# Reshaping a helical minibinder against CheW

A leucine on the surface of the chemotaxis protein CheW lies beneath a cluster of side chains from an 82-residue minibinder. This CheW comes from an unclassified Roseateles, and the sequence may cover only one domain.

Target: MDERLYQTSLVCRVHTRLCALPLIHVLETLRPLPVEPLVDAPAHVLGLVRIRGQSLPVVDLAGLLGMPGVAPQRFVTVAVGRRRAALAVGEVLGLRELPQGGSEPLPPLLREAANEPVQAIARLDAELLMVLNGARLLPPAEVAA

Starting binder: MSEEDRKEMEAILERFREILRVVRRELEEMEEDDEEQEFAVRYLRVGLQAMERMYENGEREAFLEQSRLAEKEIAEFRKRRQ

Co-folded model of the target and the binder:
Amino acid sequence: MDERLYQTSLVCRVHTRLCALPLIHVLETLRPLPVEPLVDAPAHVLGLVRIRGQSLPVVDLAGLLGMPGVAPQRFVTVAVGRRRAALAVGEVLGLRELPQGGSEPLPPLLREAANEPVQAIARLDAELLMVLNGARLLPPAEVAA
Amino acid sequence: MSEEDRKEMEAILERFREILRVVRRELEEMEEDDEEQEFAVRYLRVGLQAMERMYENGEREAFLEQSRLAEKEIAEFRKRRQ
């Protein structure tokens, strides 16, 4: 397995916290686009957005992480397998390689929780950041269809 | 930001856009999946988007840092494919 695919992350600010999205799951970043509300949307799904001919669910990442009520400043499109979503985030800070020795996985019981989006805590400069599990950020595939 | 800084940043952006076009075309011509080439395309796309934003916001130091990281990554990519 090529460690470089997993060491590079897109660093984003979500409310007051930093998050790292592994680049292997990130497709692109965009300005926020109009979101069409979705009836009976899953938790933290704001609706659908159309990006380059595809309708993607928009996930309120701040809300998912327990910090609701924050207006998005950027969309980050992500993909895991056939599932795709646009994550609503704050500022996008760029691509960084995260030091392997500076990352501390969550305890197994927490990491194995079915809906836990945080996979590890890492340090970037003087700040902590949450390394996110991309698979835990996406809604069921039928929402994207 | 000075006109010389702006022209320097624009030249860097155009160089990375050209690299992305070449790497993307190479990927399209491959008969098999190539995970490393797909990573390079993604790195360049996402990296360029971040740099374009830094340029629009006048964030020269962040822009140049990201550019240096990208040059290193692409140089290593090209070296492995020789």
């Amino acid at each position: 397995m090529d460690e470089r695919l997993y060491q590079t992350s897109l660093v984003c600010r979500v409310h007051t916290r930093l998050c790292a999205l592994p680049l292997i799951h990130v497709l692109e970043t965009l300005r926020p686009l109009p979101v069409e509300p979705l009836v009976d949307a899953p938790a933290h799904v704001l609706g659908l957005v159309r990006i380059r001919g595809q309708s993607l669910p928009v996930v309120d990442l701040a809300g998912l992480l327990g910090m609701p009520g924050v207006a998005p400043q950027r969309f980050v499109t992500v993909a895991v397998g056939r599932r795709r979503a646009a994550l609503a985030v704050g500022e996008v800070l760029g691509l960084r390689e995260l030091p392997q020795g500076g990352s501390e996985p969550l305890p197994p019981l927490l990491r194995e929780a079915a809906n836990e989006p945080v996979q590890a805590i890492a340090r970037l400069d003087a700040e902590l950041l949450m390394v996110l599990n991309g698979a835990r950020l996406l809604p069921p595939a039928e929402v994207a269809a | 930001m000075s006109e010389e800084d702006r022209k320097e940043m624009e030249a860097i952006l155009e160089r990375f856009r050209e690299i992305l076009r070449v790497v993307r075309r190479e990927l399209e011509e491959m008969e098999e999946d190539d995970e490393e080439q797909e990573f390079a395309v993604r790195y360049l796309r996402v990296g360029l988007q971040a740099m374009e934003r830094m340029y629009e916001n006048g964030e020269r130091e962040a822009f140049l840092e990201q550019s240096r990281l990208a040059e290193k990554e692409i140089a290593e990519f090209r070296k492995r494919r020789q």

That leucine is the target's L23. The binder's second helix lies across it and the neighboring strands, while the third helix reaches target L95 and R4. Every structure and every effect on binding described here is computed rather than measured. Each round makes a replacement in the incumbent, the best design so far, and compares the two.

## Round 1: F39Y

F39Y is predicted to be neutral. Binder F39, on helix 2, rests against target L5 and L23, and tyrosine keeps those contacts while also reaching target Y6. The shared aromatic ring probably does the useful work, and the incumbent keeps phenylalanine.

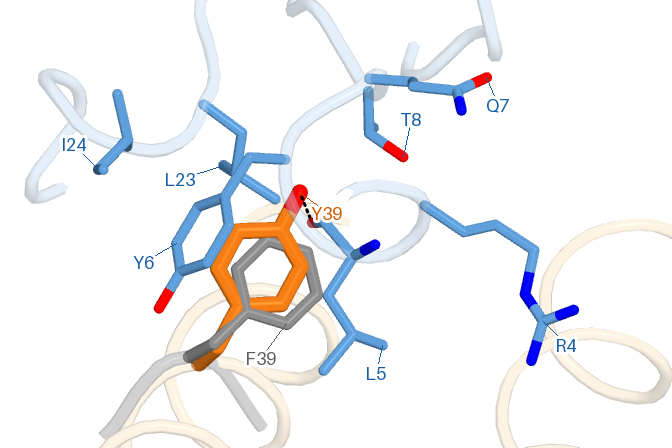
F39Y near target L5, Y6 and L23, with the old side chain gray, the new one orange and target residues blue. The close-ups each come from a single predicted structure, whose polar contacts are dashed; the text follows the consensus of the predictions, so the two can differ.

## Round 2: V46R

V46R is predicted to be severely deleterious. The binder's valine, on helix 2, nestles among target L10, L23, V26 and L95. With arginine, no reliable complex emerges, probably because a long, charged side chain cannot be accommodated in that hydrophobic patch.

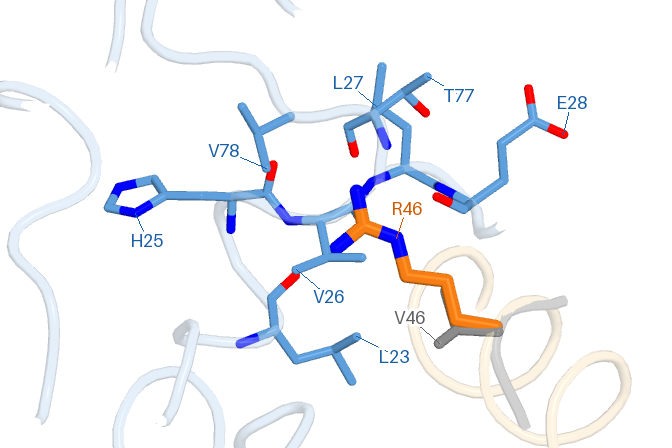
V46R laid onto the earlier design's pose, near target L23, V26 and L27.

## Round 3: Q49L

Computed binding drops sharply with Q49L. Binder Q49, farther along helix 2, lies against target E28 and T29 and hydrogen-bonds to the T29 backbone. The variant has no trustworthy placement, but leucine's side chain cannot make that bond, a likely source of the damage.

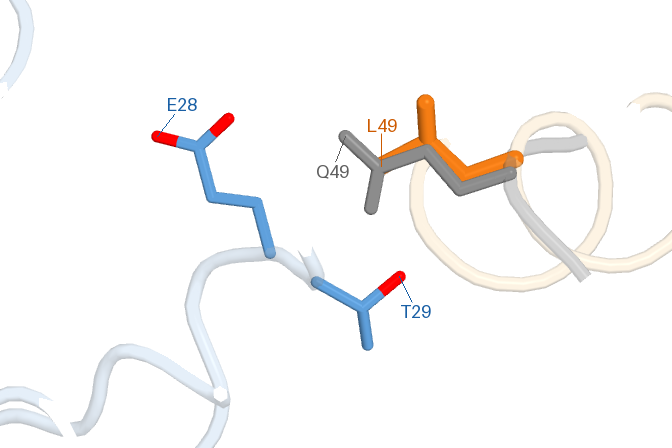
Q49L laid onto the earlier design's pose, beside target E28 and T29.

## Round 4: A50S

A50S is predicted to be harmful. The alanine on binder helix 2 only grazes target G94, and serine brushes L10 and V92 as well. These faint contacts settle little, though a hydroxyl may be poorly satisfied among nonpolar neighbors.

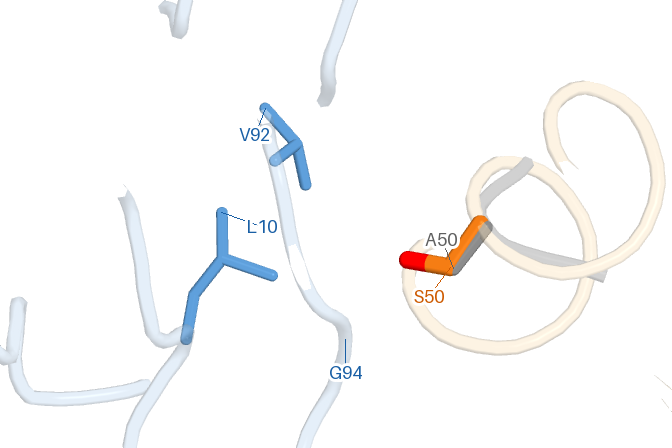
A50S with target L10, V92 and G94.

## Round 5: E73D

The E73D variant is expected to be a much weaker binder. On binder helix 3, E73 forms a salt bridge with target R4 while sitting near the similarly charged target E97. Aspartate keeps the charge but has less reach. It yields no dependable pose, leaving the cause uncertain.

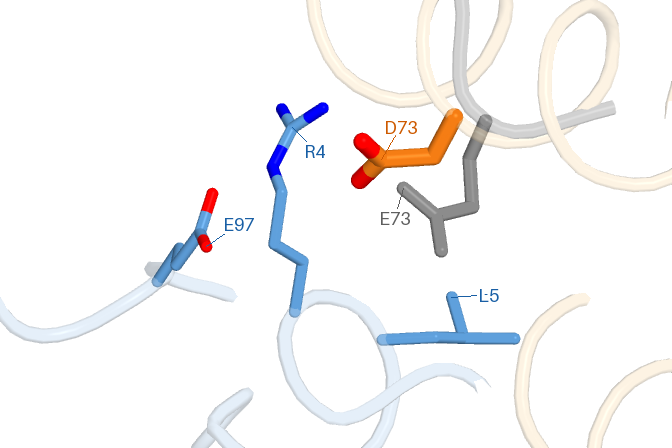
E73D with target R4, L5 and E97.

## Round 6: E73L

Computed binding goes down with E73L. Leucine removes the likely repulsion from target E97, but it gives up the R4 salt bridge and only skims target L5. The charge pair appears to be worth more than that relief.

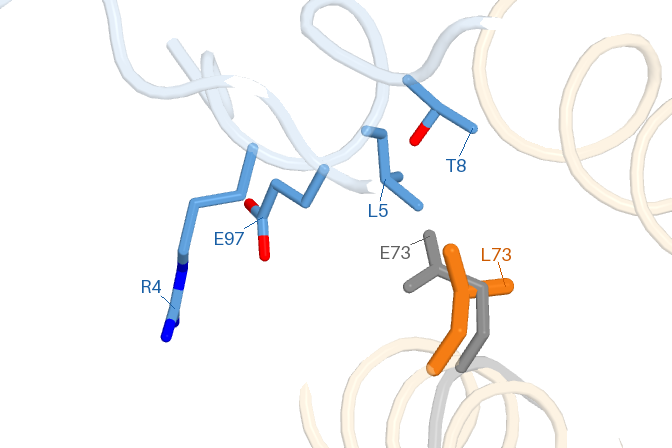
E73L among target R4, L5, T8 and E97.

## Round 7: Y43R

Y43R is predicted to be very harmful. The tyrosine on binder helix 2 covers target T8, L23 and L95. Arginine still meets the leucines but loses T8, and binder Q66 stops packing against L95. A flexible, charged chain seems a poor substitute for a broad ring.

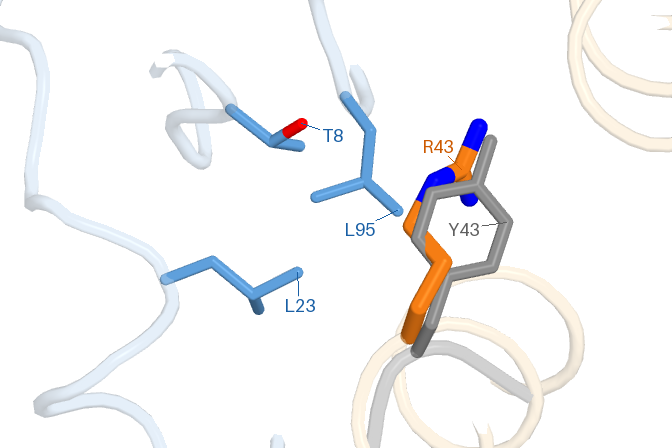
Y43R against target T8, L23 and L95.

## Round 8: Y43G

Y43G also lowers computed binding steeply, leaving no credible bound arrangement. Glycine offers nothing to cover target T8, L23 and L95, and it tends to destabilize helices. Both replacements are consistent with a need for aromatic bulk here.

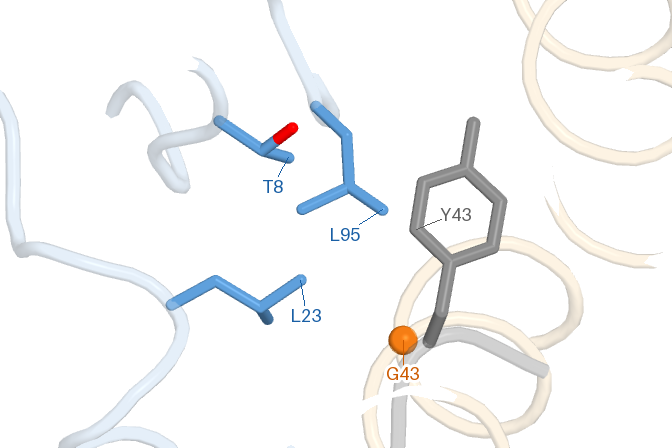
Y43G with target T8, L23 and L95.

## Round 9: M54F

M54F is predicted to be beneficial. The methionine, late in binder helix 2, makes only glancing contact with target L93 and G94, whereas phenylalanine settles against L93. Binder F39 also gains contact with target T8. The rigid ring probably covers the leucine better, and this variant becomes the incumbent.

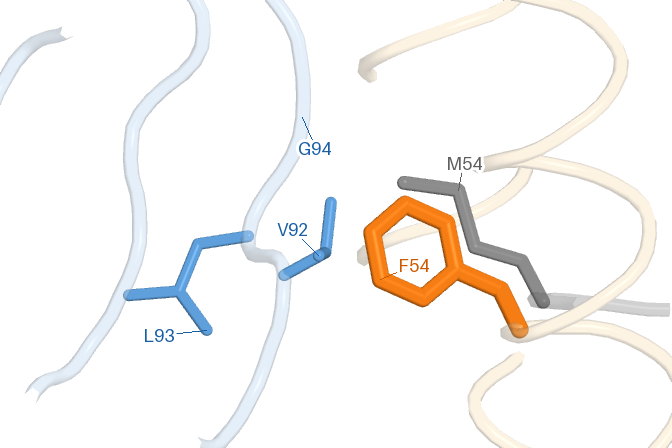
M54F beside target V92, L93 and G94.

## Round 10: E59Y

E59Y is predicted to be deleterious. Binder E59 sits in a loop near target E91, and tyrosine removes that pairing of like charges while hardly touching E91. The contacts do not explain the loss, and the glutamate stays.

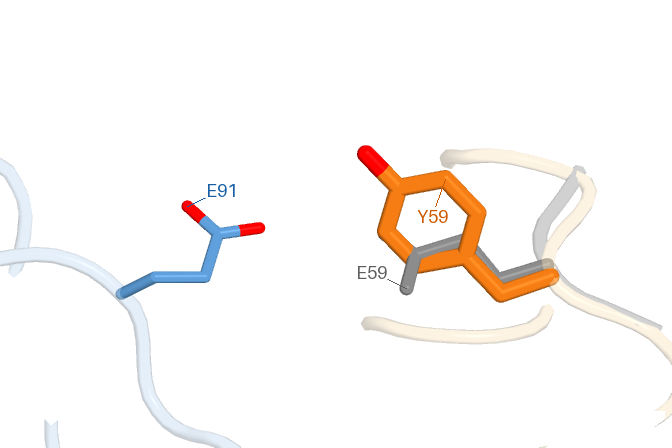
E59Y near target E91.

## Round 11: R53Q

Computed binding goes up with R53Q. Binder R53, on helix 2, presses against target R74, positive against positive. Glutamine keeps that packing, adds target V92 and hydrogen-bonds to its backbone. Elsewhere, binder Q49 gains a hydrogen bond to target E28, while Q66 loses its packing against L95. Trading repulsion for hydrogen bonding plausibly explains the gain, and Q53 joins F54 in the incumbent.

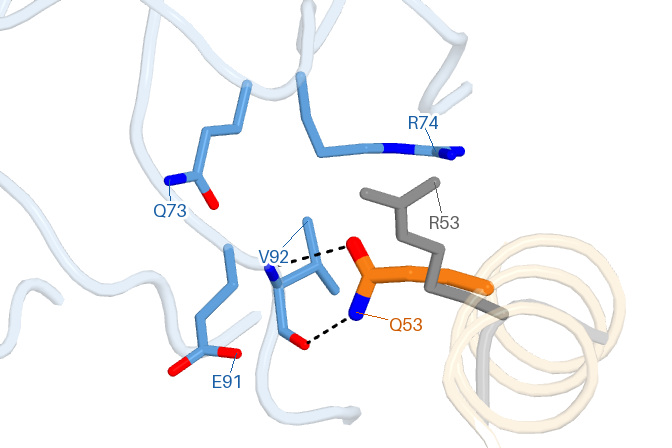
R53Q with target Q73, R74, E91 and V92.

## Round 12: E59Y

On the updated incumbent, E59Y is predicted to be harmless. This time the tyrosine lies against target E91 and hydrogen-bonds to it, perhaps offsetting whatever it cost before. New contacts need not bring a net gain, and E59 is retained.

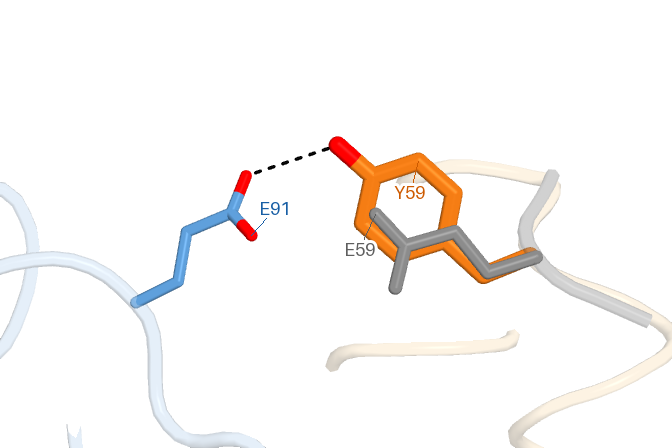
E59Y and target E91.

## Round 13: G47K

With G47K, the design is expected to be a far weaker binder. The glycine on binder helix 2 just brushes target L95, and lysine pushes against it. On helix 3, binder Q66 now meets target G94, and E73 sits near target E97. The inserted bulk and charge may disturb a close fit over L95.

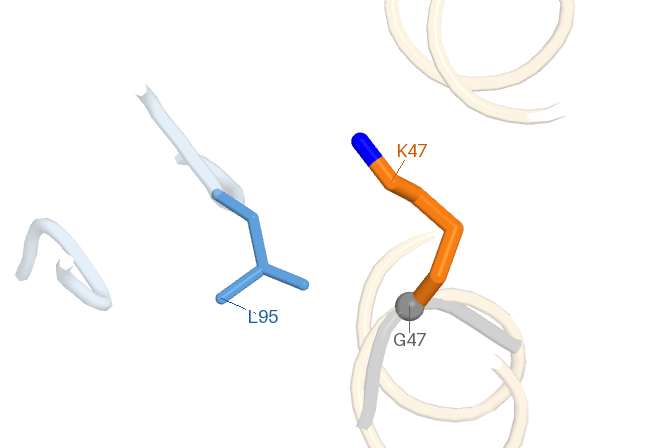
G47K next to target L95.

## Round 14: R42Y

R42Y is predicted to be strongly deleterious. Binder R42, on helix 2, lies on target L23 and hydrogen-bonds to the backbone of L23 and I24. No convincing complex forms with tyrosine, whose stiff ring and lone hydroxyl probably cannot reproduce arginine's hold on the backbone.

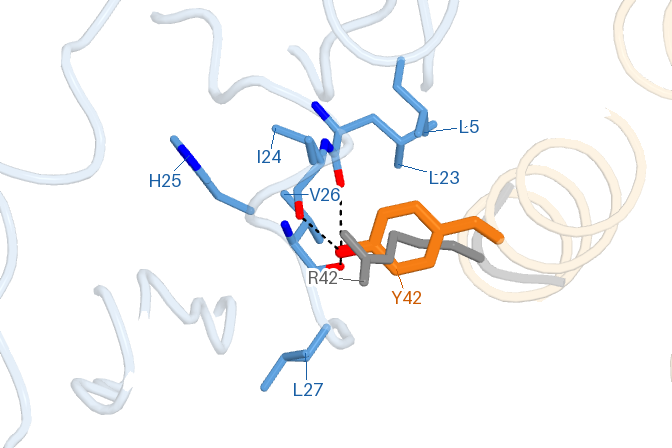
R42Y with target L23, I24, H25 and V26.

## Round 15: N57D

N57D is predicted to be helpful. The asparagine at the end of binder helix 2 has no lasting target contact, but aspartate forms salt bridges with target R31 and R74. Binder R42 gains a hydrogen bond to the target V26 backbone, Q53 bonds to the side chain and backbone of target T29, and E59 no longer sits close to target E91. Charge complementarity is the likely driver, and D57 is carried forward.

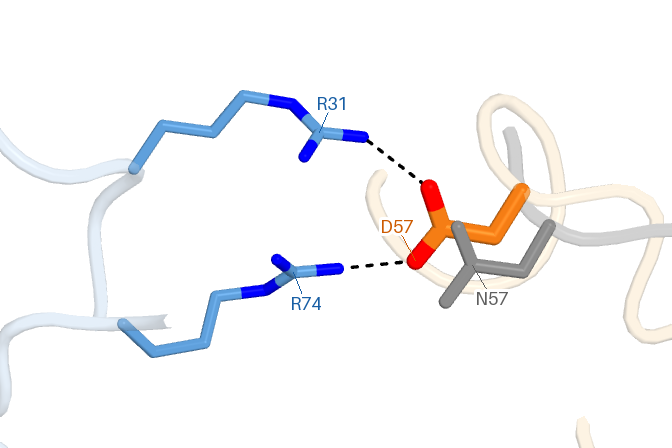
N57D with target R31 and R74.

## Round 16: E14A

Computed binding is essentially unchanged by E14A. Position 14 lies on binder helix 1, where neither residue keeps contact with the target. The incumbent stands.

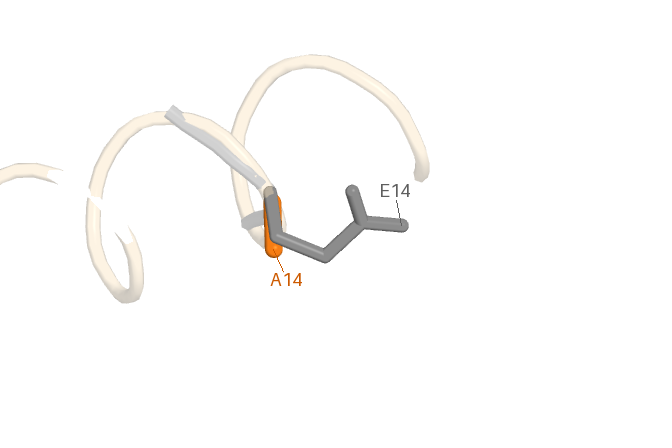
E14A, with no target residue close enough to be drawn.

## Round 17: Q49R

Q49R is predicted to be harmful. Arginine forms a salt bridge with target E28, but forfeits glutamine's hydrogen bond to the T29 backbone and approaches the positive target R52. Binder L69 gains contact with target R96, while V46 loses target L10. As with leucine, the missing backbone bond may matter, and the salt bridge does not compensate.

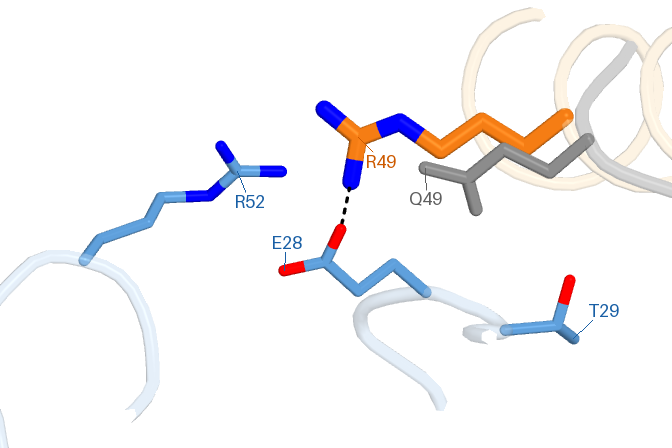
Q49R among target E28, T29 and R52.

## Round 18: E26Q

E26Q is predicted to be neutral. Neither side chain at this position on binder helix 1 engages the target steadily. Binder F39 loses its packing against target L23 without evident cost, and the incumbent keeps E26.

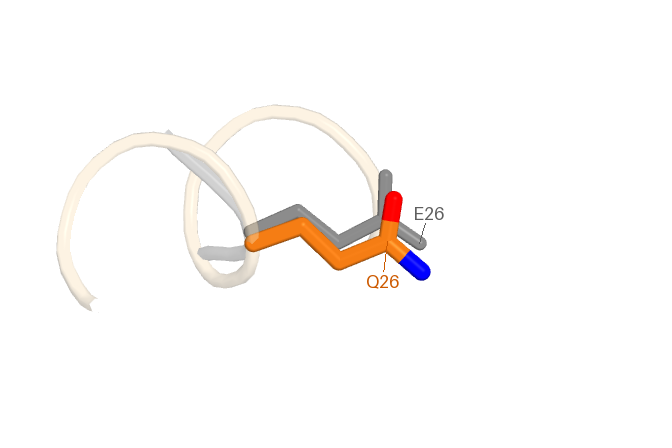
E26Q, with no target residue near enough to show.

## Round 19: E73D

E73D, now made in the current incumbent, lowers computed binding, though less drastically than before. Aspartate keeps the salt bridge to target R4 but sits near target E97, which glutamate avoids in this design. Binder E36 also gains a hydrogen bond to the target M1 backbone. Glutamate's extra length may let it reach R4 more comfortably, and it stays.

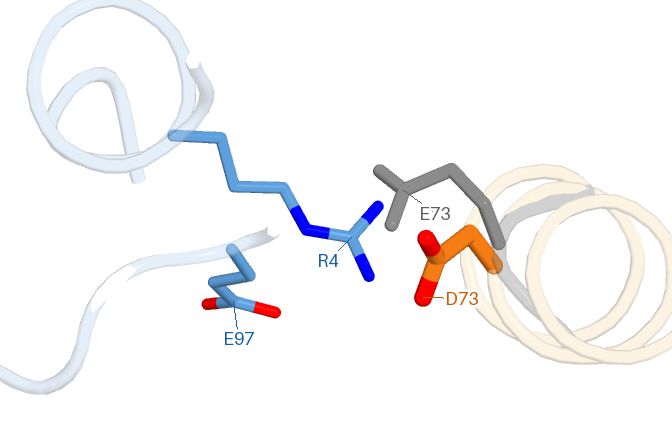
E73D with target R4 and E97.

## The resulting design

The best design is M54F+R53Q+N57D. It is expected to be a much stronger binder than the starting sequence, and its interface is modelled with confidence.

Final binder: MSEEDRKEMEAILERFREILRVVRRELEEMEEDDEEQEFAVRYLRVGLQAMEQFYEDGEREAFLEQSRLAEKEIAEFRKRRQ

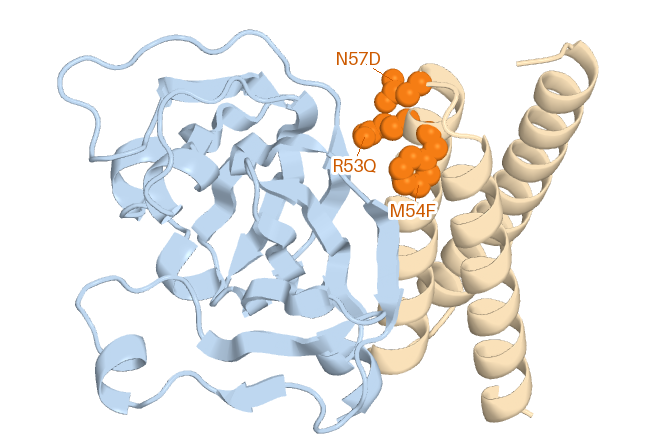
The whole final complex, with the target pale blue, the binder pale orange and side chains that differ from the start as orange spheres.

## What CheW wants from a binder

The predictions favor a hydrophobic center on binder helix 2: an aromatic ring at 39, tyrosine at 43 and compact valine at 46, together covering target L5, T8, L10, L23 and L95. Glycine at 47 and alanine at 50 suit the close approach, while phenylalanine at 54 extends the cover to target V92 and L93.

Around that center, they favor hydrogen bonds to the target's backbone, from binder R42 to I24 and V26, and from the neutral glutamines Q49 and Q53 to T29. They also favor acids opposite the target's arginines: binder E56 facing R31, D57 facing R31 and R74, and full-length E73 facing R4.

Computed binding suffers from long, charged side chains at binder positions 43, 46 and 47, from removing the ring at 43, and from positive charge beside target R74. Giving up backbone hydrogen bonds also looks costly, even in exchange for a salt bridge. The replacements tried on helix 1 and at loop position 59 offer no predicted gain.